The target was a DUF1579 domain-containing protein from Maritimibacter.

Target sequence: MTAPLTDHLGHYEGTGTWRDTTGTHHAYGVRLTLEARGEALGLSFRHVFHEEAGQPDVTLDLTLMPTAPGLLAFDLGGLPGRGHWDGATGVLAYQVPIPGNLVEATYLFDGGTARVAGSSEKNAAGHHIMWTETLTRA

Starting nanobody, numbered sequentially along its chain: QVQLQESGGGLVEAGGSLRLSCLGSGLISSLYEVGWFRQAPGKEREFVASIEGGSDTTNYADSVKGRFTISRDNAKNTVYLQMSSLKPEDTAVYYCAGFRPPLDAVWGQGTQVTVSS

Backbone model:
């Protein structure tokens, strides 16, 4: 039995941290929405960095288009992205191009929670970033 | 929402030079990386150059190494792309983009560069 990603629609809140391989943890709050958009799904979030003066909130909005069972595509700033939903494990994974790099994010949905982990490829300076988030459906 | 605005595009003869500017609505120096991408008609957007926020480490696509230089001026909140020895193949819309971890990217609207033979 596999569950559809639409079982996890809703608003999520929680916290996260990111770091690169040389540096300090950077904590942030997360608000995330997974919603229906016709035949597609909307995945949007806001990161709030309360403890970093001058760091504005950051938002991202992805429209995930089903292309085959379990396969998703989207466009971010003219760059193609792709994702996969595995209903047997409750895992959503996707890749996002960023300036000079590629980032992969993985979400584990379990009941009313989502746990997130991600990382980037190594940049020219030999650094890559990693992050984790813990979110609860609100 | 952070926004980036490109300027400095135009028409230039092959072998010529052009300087693109990318001005941020917030502190560009706070971005982990800022980069330039370009897109020719009918082609996918491709990486051109980037500069790391903390270390000023730069990276270049092989096709522009030795001809283009990316730099940052924190006092003017601007990232530059100095393009030299321009070729018709460099004709494209050039986009500035910024990265803020963990996966936030912001894009400008683009500036046209046309290199005539």
């Amino acid at each position: 039995m596999t569950a559809p990603l639409t079982d996890h629609l809703g608003h999520y809140e929680g916290t996260g941290t990111w770091r690169d391989t040389t540096g300090t943890h950077h904590a942030y709050g997360v608000r995330l929405t997974l919603e229906a958009r016709g035949e597609a799904l909307g995945l949007s979030f806001r990161h709030v960095f309360h403890e970093e003066a001058g760091q504005p909130d950051v938002t991202l909005d992805l429209t995930l288009m089903p292309t085959a069972p379990g396969l998703l595509a989207f466009d971010l700033g003219g760059l193609p992205g792709r994702g996969h939903w595995d209903g047997a494990t409750g895992v959503l994974a996707y890749q996002v191009p960023i300036p000079g790099n590629l980032v992969e994010a993985t979400y584990l949905f379990d009941g009313g929670t989502a746990r997130v982990a991600g990382s980037s490829e190594k940049n020219a300076a030999g650094h890559h970033i990693m992050w984790t988030e813990t979110l609860t459906r609100a | 929402q952070v926004q980036l605005q490109e300027s400095g595009g135009g028409l230039v003869e092959a072998g010529g030079s052009l300087r693109l500017s990318c001005l941020g609505s917030g502190l560009i120096s706070s971005l982990y990386e800022v980069g330039w991408f370009r897109q020719a008609p009918g082609k996918e957007r491709e990486f051109v150059a980037s500069i790391e926020g903390g270390s000023d480490t730069t990276n270049y696509a092989d096709s522009v190494k030795g001809r283009f230089t990316i730099s940052r001026d924190n006092a003017k909140n601007t990232v530059y792309l100095q393009m030299s020895s321009l070729k018709p193949e460099d004709t494209a819309v050039y986009y500035c983009a910024g990265f803020r971890p963990p996966l936030d990217a912001v894009w400008g609207q683009g500036t046209q560069v046309t290199v005539s033979s």

All structures and binding effects described here were computed, and none was measured.

## Candidate 1

The change p.Asn59Arg left predicted binding essentially unchanged. At this position in the binder's CDR2, arginine lay against target Ala124 just as asparagine had, and its charge found no new partner. The starting design remained the parent sequence.

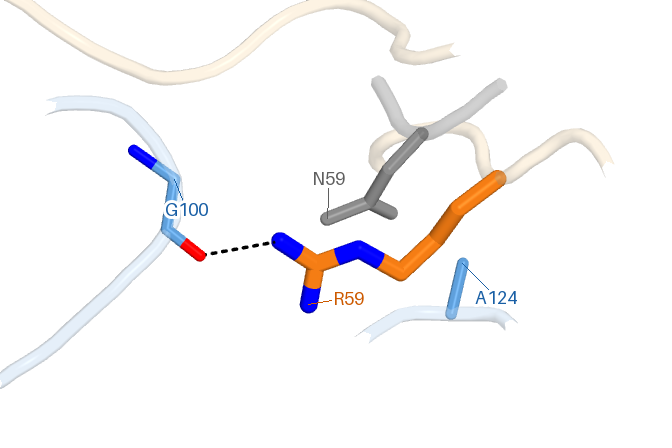
The p.Asn59Arg site, with the old side chain in gray, the new one in orange, and target Gly100 and Ala124 in blue. In every panel, a dashed line is a polar contact in that particular model; only those that persist from model to model count as bonds in the text.

## Candidate 2

Combining p.Tyr32Asn/p.Glu52Ile/p.Asn59Phe/p.Pro101Leu caused a large predicted loss. In the parent sequence, binder Tyr32 hydrogen-bonded to target Asp20, Glu52 to target Asn123 and His127, and both Tyr32 and Pro101 rested on target Trp18. Disturbing these contacts may have mattered, but the candidate could not be placed reliably on the target, and no single change could be blamed.

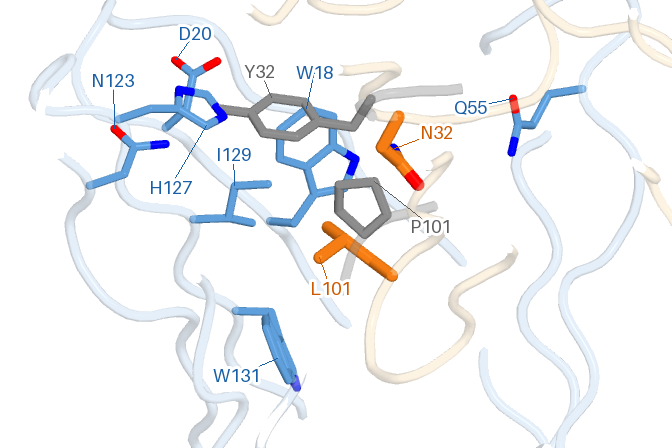
The p.Tyr32Asn/p.Pro101Leu changes, with target Trp18, Asp20 and Ile129.

## Candidate 3

On its own, p.Arg100Tyr in CDR3 ranked far lower. The arginine had lain along target Pro56 and Val58, whereas the tyrosine version gave no dependable complex. A rigid ring may have fitted poorly where a flexible, positively charged chain had been.

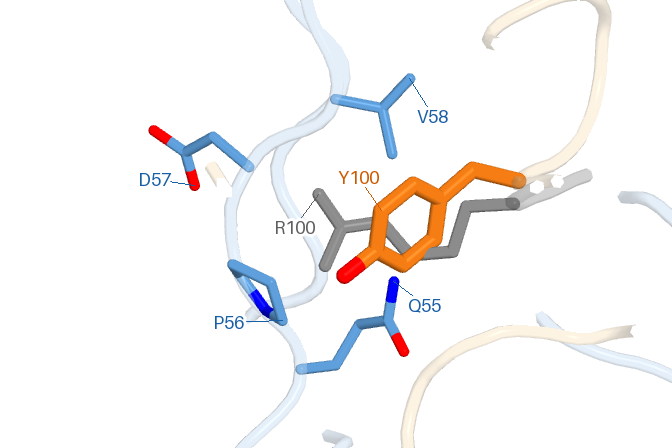
The p.Arg100Tyr site beside target Gln55, Pro56, Asp57 and Val58.

## Candidate 4

With p.Asp104His, predicted binding improved. This CDR3 residue kept its contact with target Val58 and added a hydrogen bond to the backbone of target Thr59. Histidine offers both a flat face and hydrogen-bonding nitrogens, which plausibly suited this strand better than a short carboxylate. The candidate became the parent sequence.

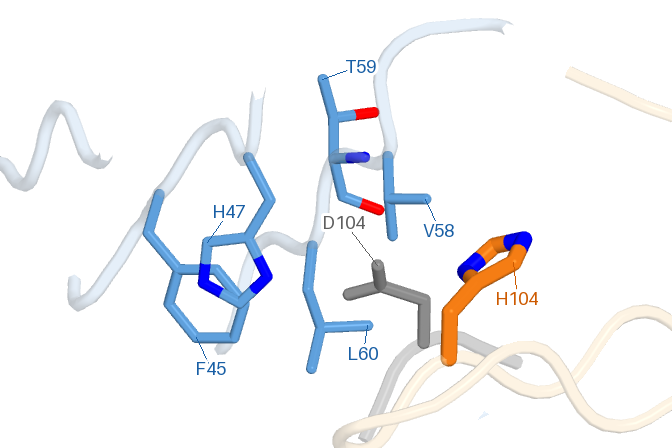
The p.Asp104His site among target Phe45, His47, Val58 and Thr59.

## Candidate 5

The CDR3 pair p.Phe99Tyr/p.Arg100Lys ranked higher and was carried forward. Binder Tyr99 stayed against target Ile98 and Ile129 but gave up Pro99 and Val103. Binder Lys100 retained the contacts with target Phe49 and Val58 and the hydrogen bond to Gln55 that arginine made in the parent sequence, while losing a bond to the Pro56 backbone. These contacts did not explain the predicted gain, and neither change was tested alone.

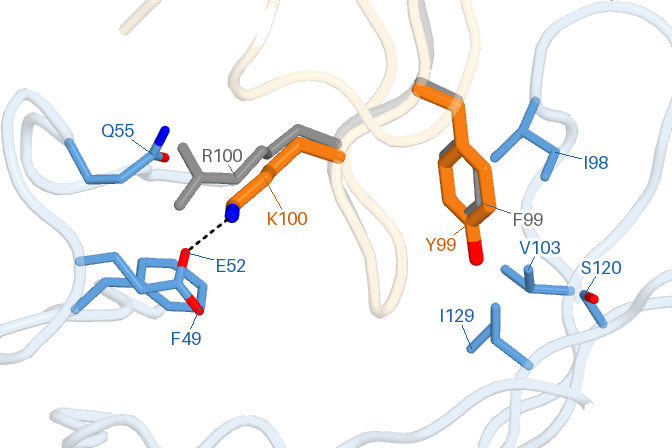
The p.Phe99Tyr/p.Arg100Lys changes, with target Phe49, Gln55, Ile98 and Ile129.

## Candidate 6

Predicted binding was greatly reduced by p.Leu27Phe/p.Glu33Tyr/p.Asn59Asp/p.Tyr99Ala.

Wait

## Candidate 6

The set p.Leu27Phe/p.Glu33Tyr/p.Asn59Asp/p.Tyr99Ala greatly reduced predicted binding, and no trustworthy arrangement emerged. Alanine removed the ring that had covered target Ile98 and Ile129, and binder Glu33 had been hydrogen-bonded to target Asn123. Either change could have contributed, as could the other two.

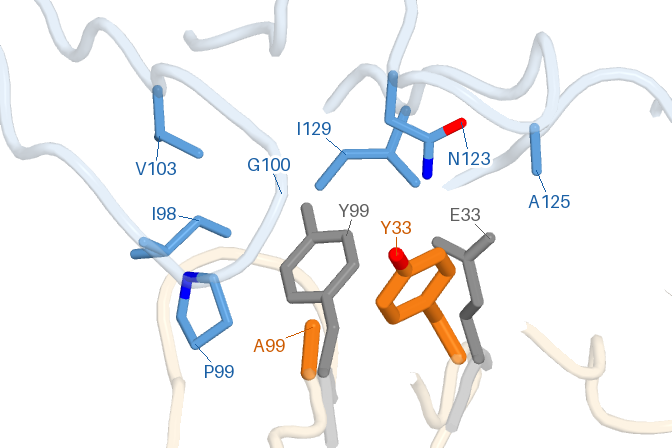
The p.Glu33Tyr/p.Tyr99Ala changes near target Ile98, Asn123 and Ile129.

## Candidate 7

Together, p.Tyr32Arg/p.His104Ser were predicted to be strongly deleterious. In CDR1, Arg32 formed a salt bridge with target Asp20 but lost tyrosine's packing against Trp18 and Ile129. Binder His104, which in this parent sequence met target Phe45 and Val58 and hydrogen-bonded to His47, gave way to a serine that only grazed the surface. The nanobody also shifted, and the new charge pair apparently could not make up for the lost ring contacts.

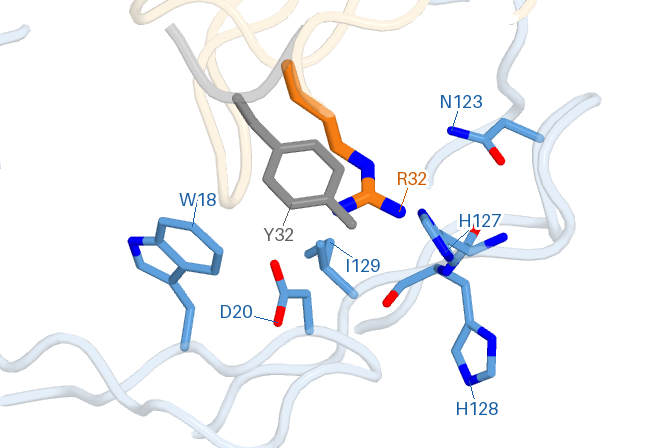
The p.Tyr32Arg site with target Trp18, Asp20 and Ile129.

## Candidate 8

In CDR2, p.Gly54Lys/p.Ser55Thr was predicted to be neutral. Neither original residue had held a consistent contact. Lys54 reached target Asp20 with a salt bridge and Thr22 with a hydrogen bond, while Thr55 brushed target Ala125 and His127. Polar contacts often barely repay the cost of shedding water, which may have applied here. The parent sequence was kept.

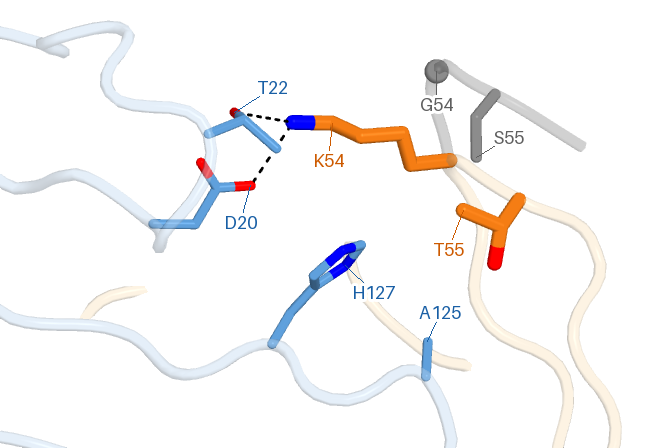
The p.Gly54Lys/p.Ser55Thr changes, with target Asp20, Thr22, Ala125 and His127.

## Candidate 9

The single change p.Leu103Ala ranked lower. Leucine had extended from CDR3 into a hydrophobic cluster of target Phe45, Leu60, Val103 and Trp131, of which alanine reached only Trp131. Since nothing else was changed, the likely cause was leaving this nonpolar space underfilled.

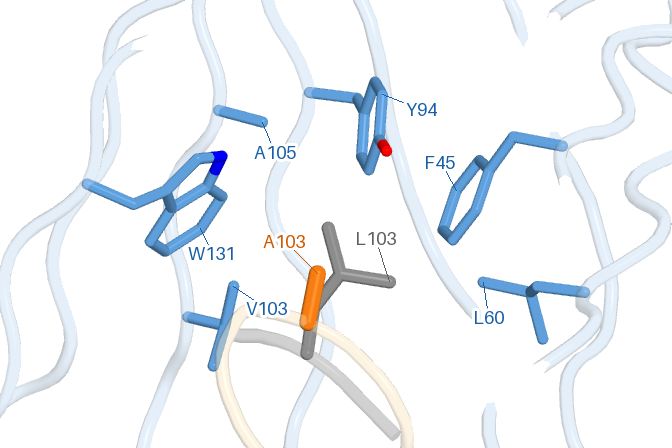
The p.Leu103Ala site among target Phe45, Leu60, Val103 and Trp131.

## Candidate 10

After p.Ser50Asn/p.Tyr99His, predicted binding was about the same, and the parent sequence stood. Binder Ser50 had only skimmed target Ala124, so little was lost when asparagine made no lasting contact. His99 met target Ile98 and Ile129 as tyrosine had, suggesting that several kinds of ring could serve there.

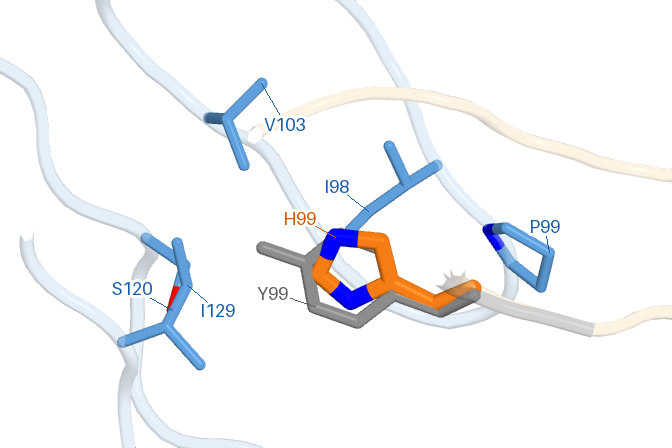
The p.Tyr99His site with target Ile98, Val103 and Ile129.

## Candidate 11

The combination p.Ser30Gly/p.Tyr32Arg/p.Glu52Asp/p.Leu103Tyr gave a predicted loss. Binder Arg32 again traded packing on target Trp18 and Ile129 for a salt bridge to Asp20. Binder Tyr103 hydrogen-bonded to target Trp131 and reached His47 and Ala105, but left Leu60 and Val103. Binder Gly30 stayed marginal, and Asp52 bonded to target Asn123. The lost nonpolar contacts may have outweighed the new polar ones, though the individual effects could not be separated.

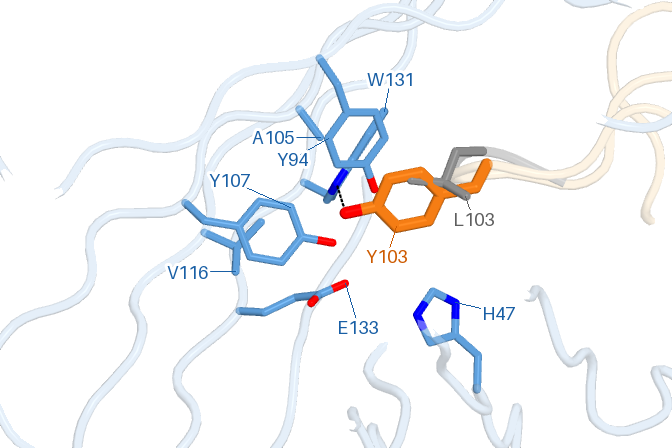
The p.Leu103Tyr site near target His47, Ala105 and Trp131.

## Candidate 12

With p.Lys100Thr/p.Pro102Gly, the design ranked far lower and its placement became uncertain. Binder Lys100 had spanned target Phe49, Val58 and Gln55, and Pro102 had nestled against target Tyr28, His47 and Trp131. Threonine has less reach and glycine frees the backbone, so the pair may have cost CDR3 both contacts and shape.

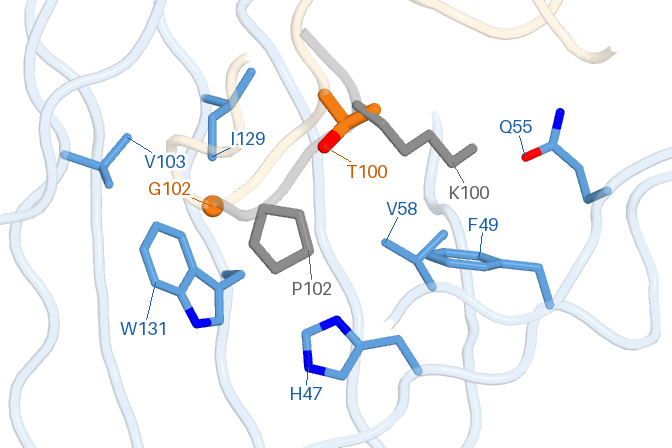
The p.Lys100Thr/p.Pro102Gly variant overlaid on the pose of the parent sequence, with target His47, Phe49, Gln55 and Trp131.

## Candidate 13

Introducing p.Asn59Val/p.Pro102Val/p.Leu103Trp/p.His104Tyr sharply reduced predicted binding. Binder residues 102 to 104 had fitted against target Phe45, His47, Leu60 and Trp131. Larger rings and the loss of proline might have disrupted that fit, but there was no reliable complex in which to check.

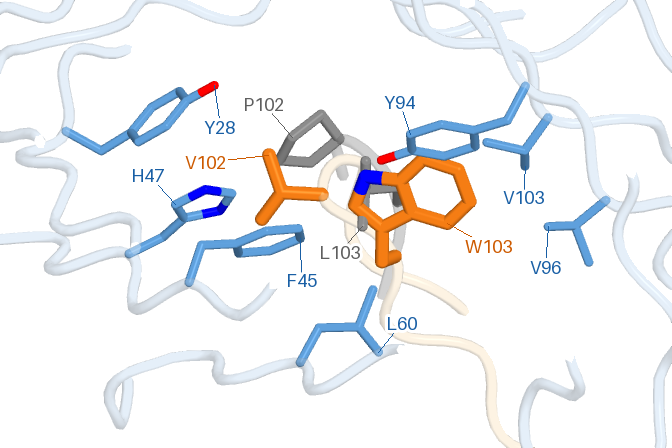
The p.Pro102Val/p.Leu103Trp changes, with target Tyr28, Phe45, His47 and Leu60.

## Candidate 14

At the base of CDR3, p.Gly98Leu produced a large predicted loss and no convincing binding mode. The glycine had made only a glancing contact with target Pro99, which did not explain the result. One possibility was that the loop needed glycine's small size or backbone freedom to take its shape.

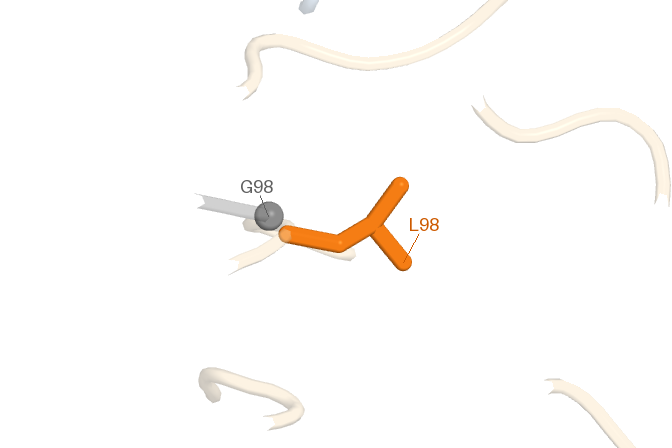
The p.Gly98Leu site, with no target residue near enough to be drawn.

## Candidate 15

The changes p.Leu27Ile/p.Glu33Asn/p.Tyr99Phe/p.Pro101Ala ranked far lower, leaving the new contacts unresolved. Phenylalanine had been accommodated at binder position 99 earlier, making it a less likely cause. Stronger suspects were the loss of Pro101, which had lain on target Trp18 and Ile129, and of Glu33, which had bonded to target Asn123.

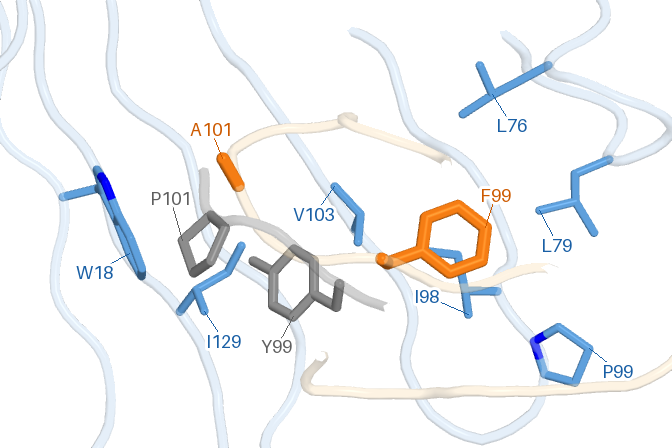
The p.Tyr99Phe/p.Pro101Ala changes near target Trp18, Ile98 and Ile129.

## Candidate 16

Tested alone, p.Pro101Ala was predicted to be strongly deleterious, and the nanobody had no well-defined position on the target. Proline probably both braced CDR3 and supplied a surface for target Trp18 and Ile129. This change could have been enough to account for the previous result, although that did not show the accompanying changes to be harmless.

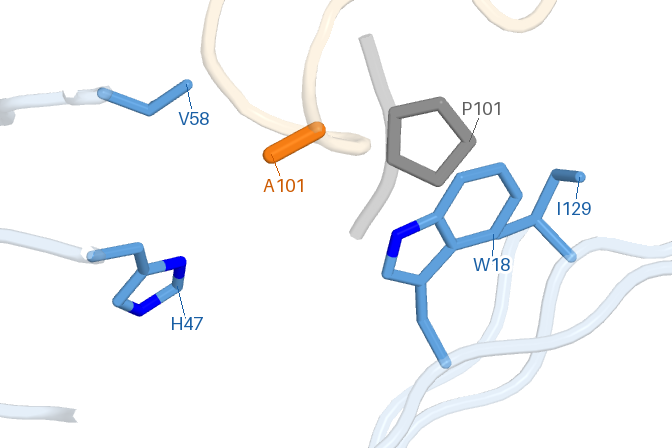
The p.Pro101Ala site with target Trp18, His47, Val58 and Ile129.

## Candidate 17

The set p.Gly54Lys/p.Ser55Thr/p.Lys100Arg/p.Ala105Ile brought a predicted gain and became the parent sequence. Binder Lys54 formed a salt bridge with target Asp20 and hydrogen bonds to Thr22 and Thr24. Arg100 kept target Gln55 and Val58, lost Phe49 and regained the bond to the Pro56 backbone. Thr55 made only light contact, and Ile105 merely grazed target Pro97 and Ile98, where alanine had packed against Ile98 and Pro99.

The binder's framework also gained contacts with target Gly77, Leu79 and Pro80, while binder Gln1 lost its bonds to target Thr59. Because the CDR2 pair had been neutral in candidate 8, the gain probably involved Arg100, Ile105 or their interplay with that pair.

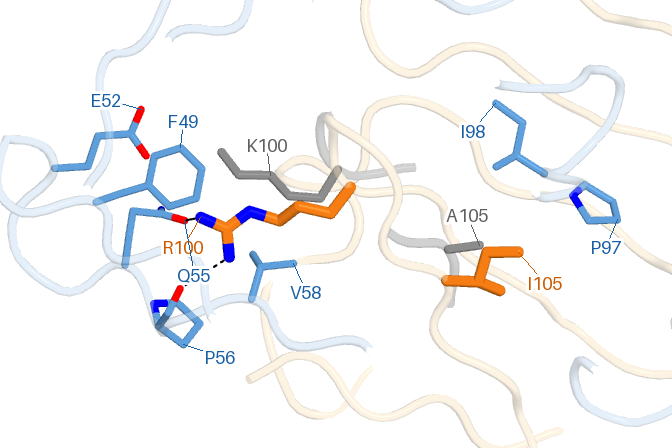
The p.Lys100Arg/p.Ala105Ile changes, with target Gln55, Pro56, Val58, Pro97 and Ile98.

## The final design and the target's preferences

Candidate 17 was the best overall and ranked far higher than the start, with a moderately confident predicted interface. Its net changes were p.Gly54Lys/p.Ser55Thr/p.Phe99Tyr/p.Asp104His/p.Ala105Ile, since position 100 had returned to arginine.

Final sequence: QVQLQESGGGLVEAGGSLRLSCLGSGLISSLYEVGWFRQAPGKEREFVASIEGKTDTTNYADSVKGRFTISRDNAKNTVYLQMSSLKPEDTAVYYCAGYRPPLHIVWGQGTQVTVSS

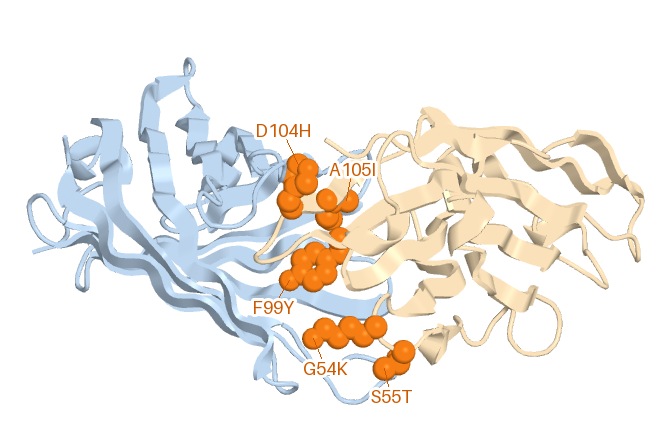
The whole final complex, with the target in pale blue, the binder in pale orange and side chains differing from the start as orange spheres.

The predictions favored a binder whose CDR3 laid compact nonpolar side chains on the target's strands: Pro101 and Pro102 against target Trp18, His47 and Trp131, and Leu103 against target Phe45 and Leu60. Single changes supported keeping binder Gly98, Pro101 and Leu103, whereas Pro102 was only replaced alongside other residues. Around this core, they favored a ring at binder position 99, arginine or lysine at 100, and histidine over aspartate at 104.

Outside CDR3, the higher-ranking designs all kept Tyr32, which combined packing on target Trp18 with a hydrogen bond to Asp20, while binder Lys54 was accommodated without a demonstrated benefit of its own. The predictions argued against bulk at binder position 98, tyrosine at 100 and alanine at 101 or 103. Less directly, they also argued against giving up nonpolar packing to gain a salt bridge.